Variants of a nanobody against a DNA modification system-associated small protein

The target, a DNA modification system-associated small protein from Bacillota: MTRNKIEVEELLRALETIRAEQYPAIPIEVIRDIVLAQFNNQDNRAEGRKSTKKIIDDYLKDIVVDE

The starting nanobody (VHH): EVQLLESGGGLVQPGGSLRLSCAASGFTFKRSTMSWVRQAPGKGPEWVSGISGLSGITWYADSVQGRFTISRDNSKNTLYLQMNSLRAEDTAVYYCARMMPRTYFPGQGVDGIDSRGQGTLVTVSS

The predicted pose of the binder on its target:
Amino acid sequence: MTRNKIEVEELLRALETIRAEQYPAIPIEVIRDIVLAQFNNQDNRAEGRKSTKKIIDDYLKDIVVDE
Amino acid sequence: EVQLLESGGGLVQPGGSLRLSCAASGFTFKRSTMSWVRQAPGKGPEWVSGISGLSGITWYADSVQGRFTISRDNSKNTLYLQMNSLRAEDTAVYYCARMMPRTYFPGQGVDGIDSRGQGTLVTVSS
């Protein structure tokens, strides 16, 4: 496992701790995919932002925000 | 109920190609990390390849890197494995597998598998 992959796993574990305690309604898969999209597109920031926006938009259309 | 149905297996000569498909239902396919796992006769299961949900990031075992291509079509809830340059050692039953949500990188063997199908047999033989 490369150094960058180890760092990404450590970040994801820390984010899961925060998600589970403070934001349990957010699916772990959404957070994982955003972090992986940024990691995978380190050399193409525009594509990383586009992929991240797609993931967020997909999640937001599946939730209802009421009063 | 989670359902995974593999197809596309068969008999092929060394150097040949096959494309496996897996029809998925009963879960949010587009967000799930999916893998192909194979089991050769008399051996334990071996992770082959994985693909993340919407981000579409792919991973491969060293033994298949450069020869196999995993892909998915989220609009059809279908996972694919294109297998090229097949070798006798690729002979196995191939399983479509859903990875547990907390499996961040699927190449950690088979411990992170949540569900799998019944498999499709690939035989590579002269």

The site was largely helical, with hydrophobic target residues such as Leu12, Leu36 and Ile55 set among charged ones. The nanobody's CDR1 loop faced target Arg32, Asp58 and Asp62, CDR2 lay over target Asp33 and Leu36, and CDR3 reached the target stretch from Lys5 to Glu16. Numbering is sequential along each chain rather than following an antibody scheme.

All structures and binding outcomes here came from computation, and none was measured. Each variant was built on, and compared with, the working design, meaning the best one up to that point.

1. W59I+R102Y replaced CDR2 Trp59, which rested on target Leu36, and CDR3 Arg102, which formed a salt bridge with target Glu16 near the like-charged Arg19. The variant ranked worse, and the starting design was kept. No reliable pose emerged. Less cover over target Leu36 or loss of the salt bridge could have been responsible.

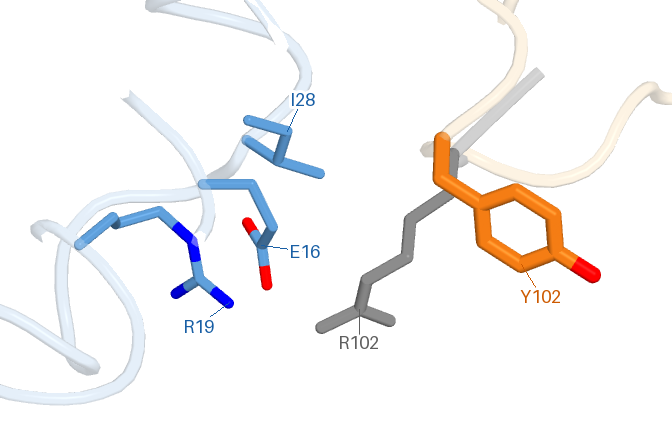
R102Y beside target Glu16, Arg19 and Ile28, with the old side chain in gray, the new one in orange and target residues in blue. Dashes in these pictures mark polar contacts in a single prediction; the description keeps to bonds found in a majority of the models.

2. G107D put a carboxylate at a CDR3 position where glycine had made no consistent target contact. The calculation favored it, and it entered the working design. Asp107 formed a salt bridge with target Lys5. Elsewhere, binder Leu54 gained a backbone hydrogen bond to target Lys54, and binder Pro101 left target Glu29. The likely benefit was a new charge pair from a previously unused position.

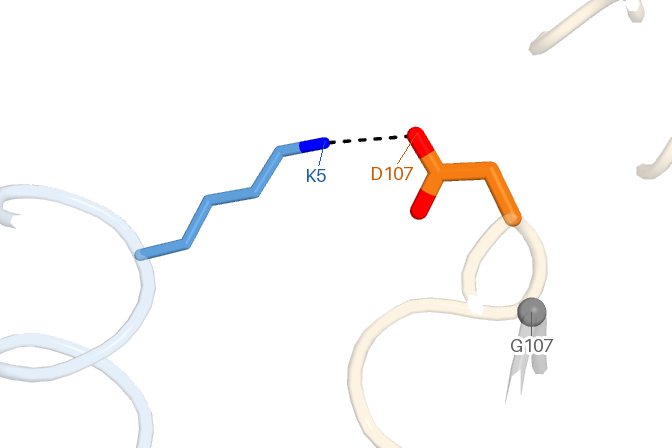
G107D beside target Lys5.

3. S32R+T103N altered CDR1 Ser32 and CDR3 Thr103, both of which only grazed target Arg32. It scored far below the working design and was dropped. The complex could not be modelled with confidence. A long cation near the target's arginine may have caused crowding and repulsion, though the asparagine's effect was not separated.

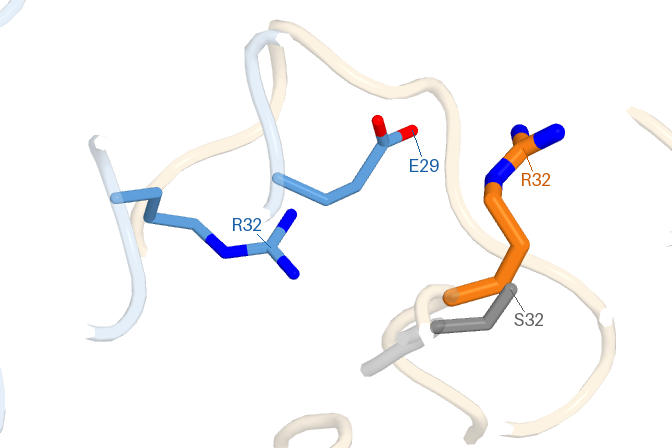
S32R near target Glu29 and Arg32.

4. T33W+P101Y placed aromatic rings at CDR1 Thr33 and CDR3 Pro101, which both hydrogen-bonded to target Arg32, the proline through its backbone. The pair was disfavored by the calculation. Trp33 lay against target Arg32 and Leu36 and bonded to Asp33, while Tyr101 kept the backbone bond and reached target Ile28. However, binder positions 31 and 33 lost their hydrogen bonds to target Arg32, which may have mattered more than the added packing.

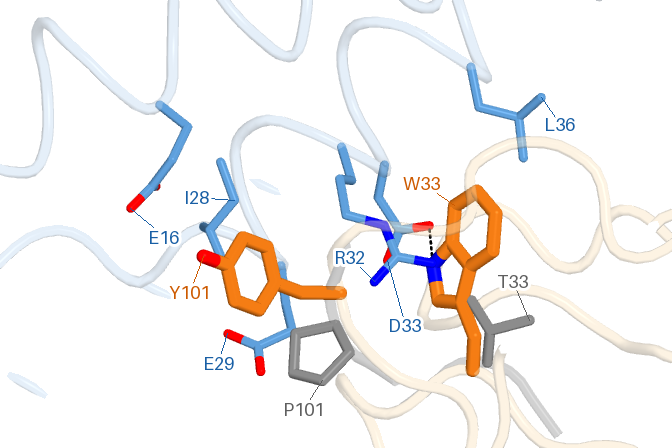
T33W+P101Y among target Ile28, Glu29, Arg32, Asp33 and Leu36.

5. R31I+I57G+Q108Y changed all three loops. Arg31 had paired with target Asp58 and Asp62 and contacted Glu29, Val30 and Arg32; Ile57 had covered target Leu36 and Asn40; Gln108 had touched target Met1. The variant was expected to reduce affinity greatly. It gave no dependable pose, but removing salt bridges and a hydrophobic contact together was a plausible cause.

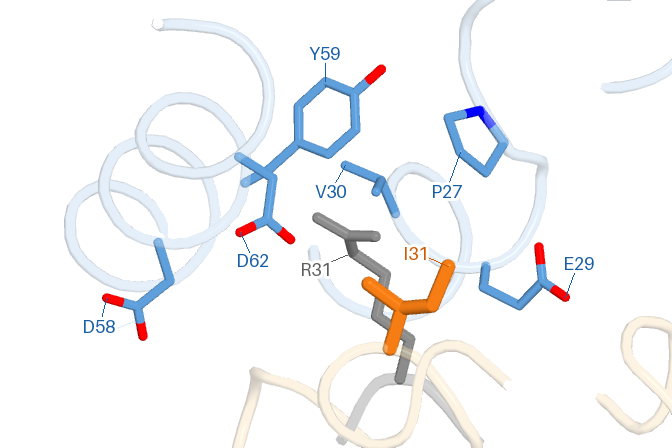
R31I with target Glu29, Val30, Asp58 and Asp62.

6. L54N+Y104L replaced CDR2 Leu54, which lay on target Ile55 and Asp58 with backbone bonds to Asp33 and Lys54, and CDR3 Tyr104, which lay on target Glu9, Leu12 and Arg32. It ranked far better, and both mutations were carried forward. Leu104 kept the tyrosine's partners and added target Val8, Val35 and Leu36. Asn54 retained the backbone bond to target Asp33 and hydrogen-bonded to Asp58, which lost its salt bridge with binder Arg31. Leucine probably fitted the hydrophobic patch between the target helices better than a long, polar-tipped ring, although neither mutation was tested alone.

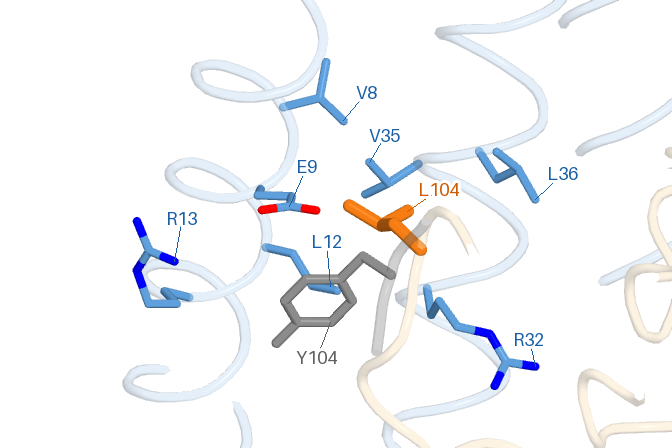
Y104L among target Val8, Glu9, Leu12, Arg32, Val35 and Leu36.

7. T33Y enlarged the CDR1 threonine that hydrogen-bonded to target Arg32. It scored below the working design, so threonine stayed. Like tryptophan before it, Tyr33 leaned on target Arg32 and Leu36 and moved its hydrogen bond to Asp33. Binder Met100 and Thr103 gained backbone bonds to target Arg32, but binder Leu104 lost contact with it. This suggested that a small hydroxyl side chain suited the space around that arginine better than a ring.

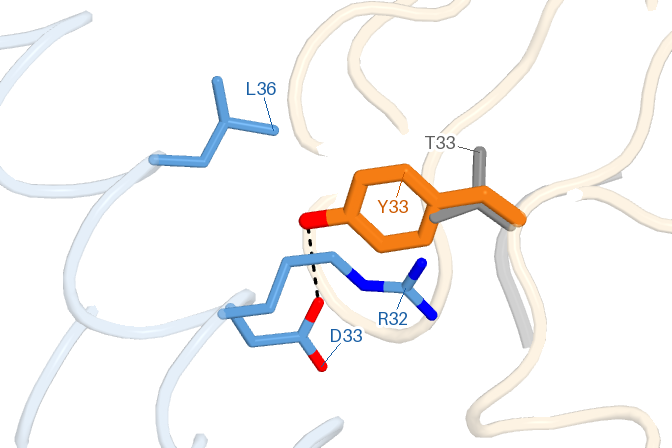
T33Y beside target Arg32, Asp33 and Leu36.

8. F105Q substituted a polar amide for the CDR3 ring that sat against target Lys5, Glu9, Leu36 and Phe39. The calculation strongly disfavored it. Gln105 made only glancing contacts, and neighbouring binder Arg102 and Leu104 lost some packing too. This single mutation pointed to Phe105 as an anchor, probably burying nonpolar target surface while holding the loop in place.

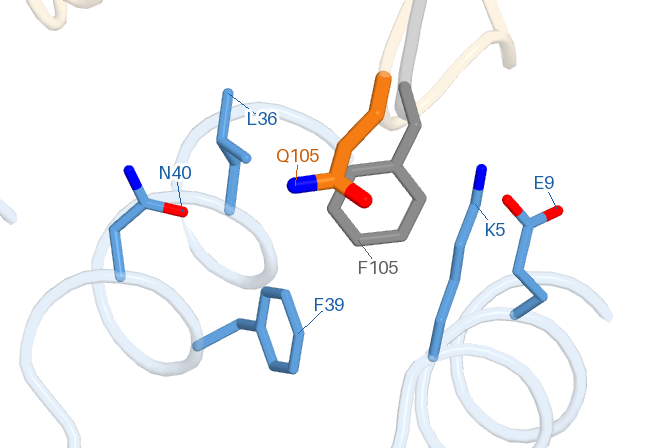
F105Q with target Lys5, Glu9, Leu36, Phe39 and Asn40.

9. T33Y+L104I changed Thr33, the hydrogen-bond partner of target Arg32, together with Leu104, which spanned the patch from target Val8 and Leu12 to Val35 and Leu36. It ranked worse and was set aside. Tyr33 behaved as before, and Ile104 no longer reached target Val8 or Leu12. Branching nearer the backbone may have fitted the patch less well, but T33Y had already been disfavored alone.

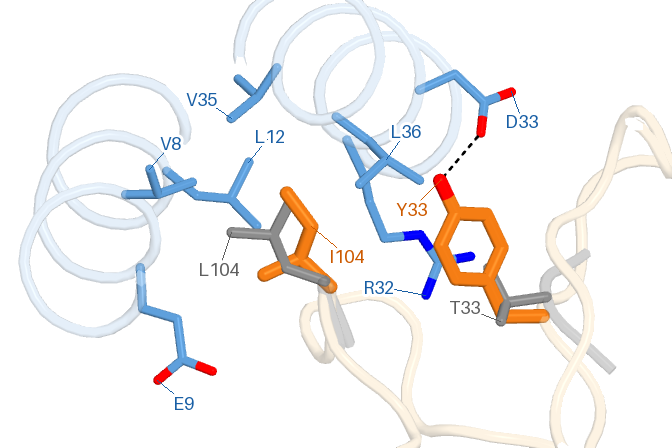
T33Y+L104I among target Val8, Leu12, Arg32, Asp33, Val35 and Leu36.

10. R31K kept the positive charge of a CDR1 residue that touched target Pro27 and Glu29, made a backbone bond to Arg32 and paired with Asp62. The change was expected to hurt. Lys31 preserved all of these except the contact with target Pro27, but binder Thr33 lost its bond to target Arg32, and binder Ile57 and Arg102 lost some packing. Charge alone seemed insufficient, and arginine's longer reach and flat tip may have helped seat the loop.

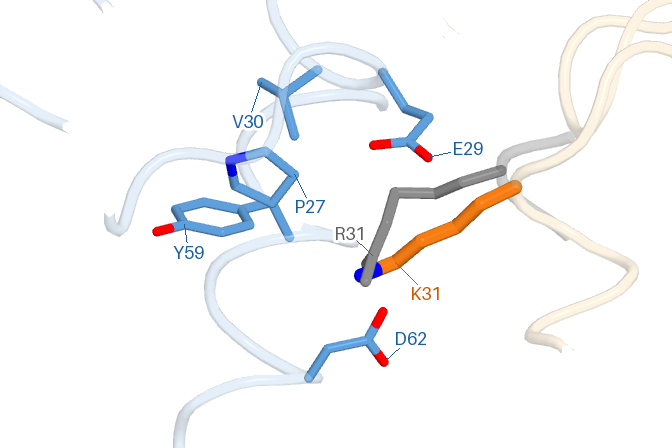
R31K near target Pro27, Glu29, Val30, Tyr59 and Asp62.

11. P101T+F105V+D107W remodelled CDR3, where Pro101 had met target Glu29 and Arg32, Phe105 had covered the surface around target Leu36 and Phe39, and Asp107 had paired with target Lys5. It scored far below the working design. No trustworthy pose was found. Loss of the ring and the salt bridge, both supported by earlier single mutations, offered a likely explanation.

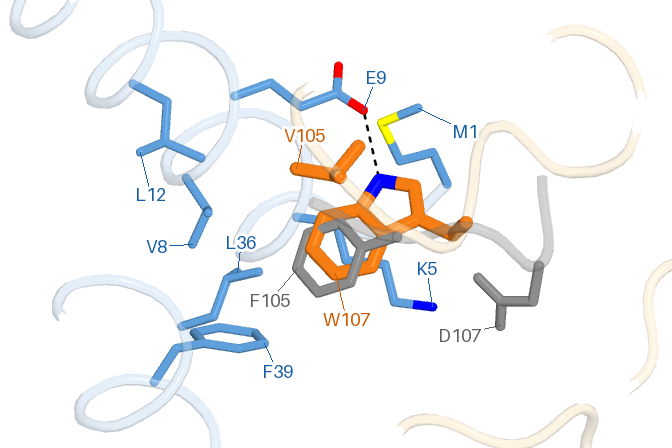
F105V+D107W with target Lys5, Val8, Glu9, Leu36 and Phe39.

12. S32W+F105W introduced tryptophans at Ser32, which skimmed target Arg32, and at Phe105, which contacted target Lys5, Glu9, Leu36 and Phe39. The variant ranked far worse. Trp32 packed against and hydrogen-bonded to target Glu29, and Trp105 kept the old partners while adding target Val8. Binder Thr33 lost its bond to target Arg32, but otherwise the contacts did not explain so large a drop.

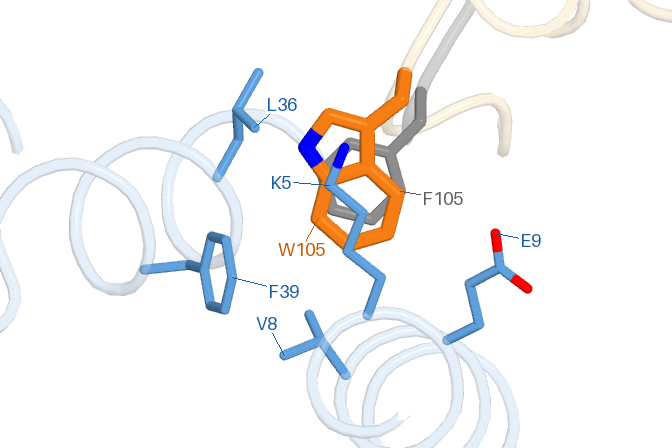
F105W among target Lys5, Val8, Glu9, Leu36 and Phe39.

13. N54L+M100E+Q108F replaced Asn54, bonded to target Asp33 and Asp58, and two CDR3 residues: Met100, in faint contact with target Arg32, and Gln108, against target Met1. The combination was expected to enhance affinity and became the working design. Leu54 again lay on target Ile55 and Asp58 and made its backbone bond to Lys54. Binder Arg31 recovered target Val30 and Asp58, and binder Ser55 gained a backbone bond to target Asp33. Neither Glu100 nor Phe108 held a steady target contact, so better seating of CDR1 and CDR2 was the simplest reading, though indirect effects of those two remained possible.

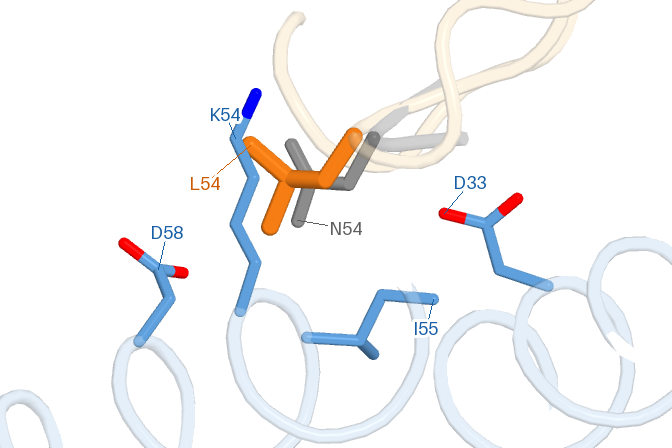
N54L beside target Asp33, Lys54, Ile55 and Asp58.

14. G53K+L54E+T103D added charges at Gly53 and Thr103, both at the fringe of target Arg32, and at Leu54, which rested on target Ile55 and Asp58. It was heavily disfavored by the calculation. Its pose was uncertain. Glutamate may have been repelled by target Asp33 and Asp58, and lysine may have lacked room where glycine had been.

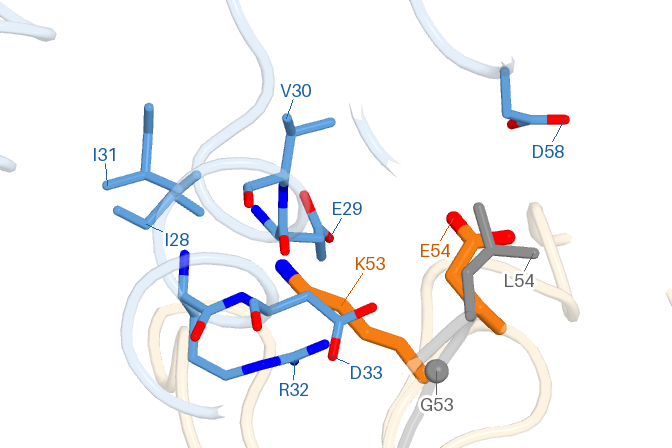
G53K+L54E, with the variant laid onto the earlier design's pose, near target Glu29, Val30, Arg32, Asp33 and Asp58.

15. S52G+I57F changed CDR2 at Ser52, which brushed target Asp33 and Leu36, and at Ile57, which covered target Leu36 and Asn40. It ranked far worse and was discarded. Phe57 added target Ala37, while Gly52 made no lasting contact. Binder Arg31 lost target Val30 and Asp58, and binder Leu54 lost its bond to target Lys54. Extra flexibility or extra bulk could have unsettled these neighbours.

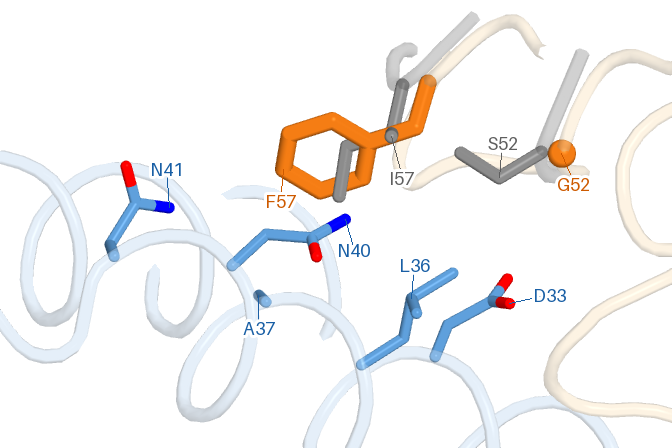
S52G+I57F with target Asp33, Leu36, Ala37 and Asn40.

16. L54Y+R102L+L104I altered Leu54 on target Ile55 and Asp58, Arg102 in its salt bridge with target Glu16, and Leu104 in the hydrophobic patch. It scored below the working design. Tyr54 spread to target Val30 and Tyr59 and hydrogen-bonded to Asp62, but binder Lys30 lost its pairing with target Asp58. Leu102 traded its salt bridge for packing, and Ile104 again missed target Val8 and Leu12. The new contacts apparently did not repay these losses.

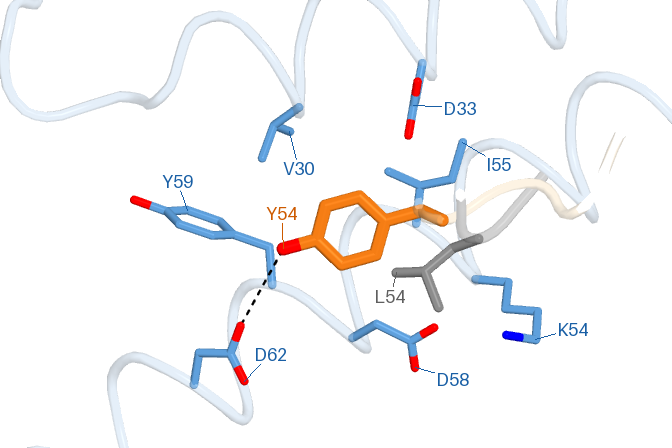
L54Y among target Val30, Asp33, Ile55, Asp58, Tyr59 and Asp62.

17. I57F+R102K+F105I replaced Ile57 and Phe105, which shared target Leu36, and Arg102, the partner of target Glu16. A large reduction in affinity was predicted. The pose shifted: Ile105 moved to target Leu12 and Arg13, Phe57 took over target Lys5 and Phe39, and Lys102 formed no salt bridge. Moving the aromatic ring from CDR3 to CDR2 may have drawn the nanobody out of register.

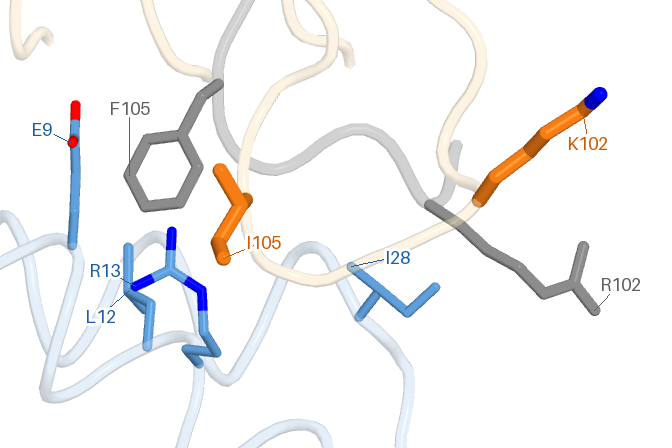
R102K+F105I, with the old binder laid onto the new pose, near target Glu9, Leu12, Arg13 and Ile28.

18. S55L+T103W+F105W enlarged CDR2 Ser55, hydrogen-bonded to target Asp33; Thr103, at the edge of target Arg32; and Phe105, on the surface around target Phe39. The calculation strongly disfavored the set. Leu55 reached target Ala37, Ser51 and Ile55, while the tryptophans found no new partners. Binder positions 33, 54 and 55 all lost hydrogen bonds, suggesting that added bulk had disrupted the polar centre of the interface.

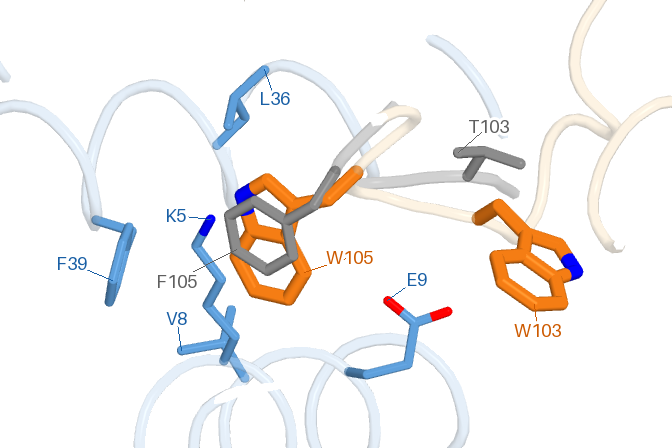
T103W+F105W with target Lys5, Val8, Glu9, Leu36 and Phe39.

19. S52Y placed a large ring at the CDR2 serine that lightly touched target Asp33 and Leu36. It scored far below the working design and was not kept. No pose could be assigned with confidence. The position probably had little room, a reminder that a residue with scant contact is not necessarily free to change.

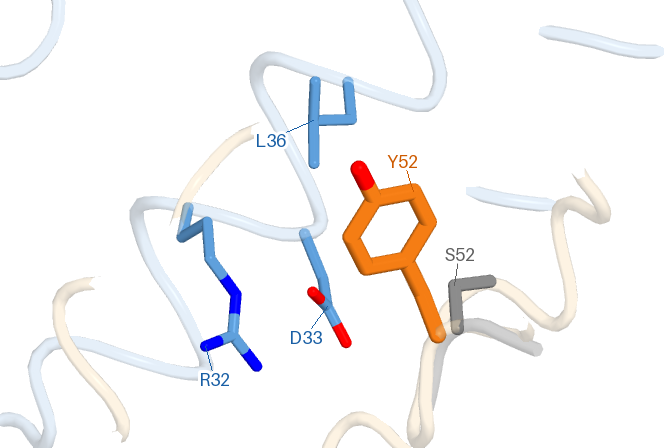
S52Y near target Arg32, Asp33 and Leu36.

The best design overall was variant 13, which differed from the start by M100E+Y104L+G107D+Q108F, position 54 having returned to leucine. It ranked far better than the start, and its interface was predicted with confidence.

The final sequence: EVQLLESGGGLVQPGGSLRLSCAASGFTFKRSTMSWVRQAPGKGPEWVSGISGLSGITWYADSVQGRFTISRDNSKNTLYLQMNSLRAEDTAVYYCARMEPRTLFPDFGVDGIDSRGQGTLVTVSS

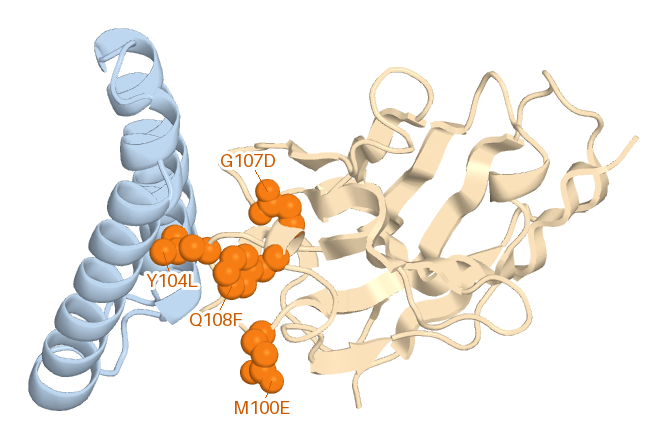
The whole final complex, with the target in pale blue, the binder in pale orange and the side chains that differ from the start as orange spheres.

The predictions favored a binder that covered the target's hydrophobic patch with closely fitting side chains. In CDR3 this meant leucine at 104, reaching target Val8, Leu12, Val35 and Leu36, and phenylalanine at 105, against target Leu36 and Phe39. In CDR2, Ile57 and Trp59 completed the cover over target Leu36, and Leu54 lay on target Ile55.

Around that patch, the calculation favored complementary charges: binder Lys30 and Arg31 facing target Asp58 and Asp62, binder Arg102 facing target Glu16, and binder Asp107 facing target Lys5. At the centre it favored small hydrogen-bonding residues, with binder Thr33 at target Arg32 and binder Ser55 at target Asp33. Single mutations gave the clearest support for binder Arg31, Thr33, Ser52, Phe105 and Asp107, while the other preferences rested on combined changes or modelled contacts. The predictions argued against replacing Phe105, giving up salt bridges, or adding bulk at binder positions 32, 33, 52, 53, 55 and 103, even where a larger side chain touched more of the target.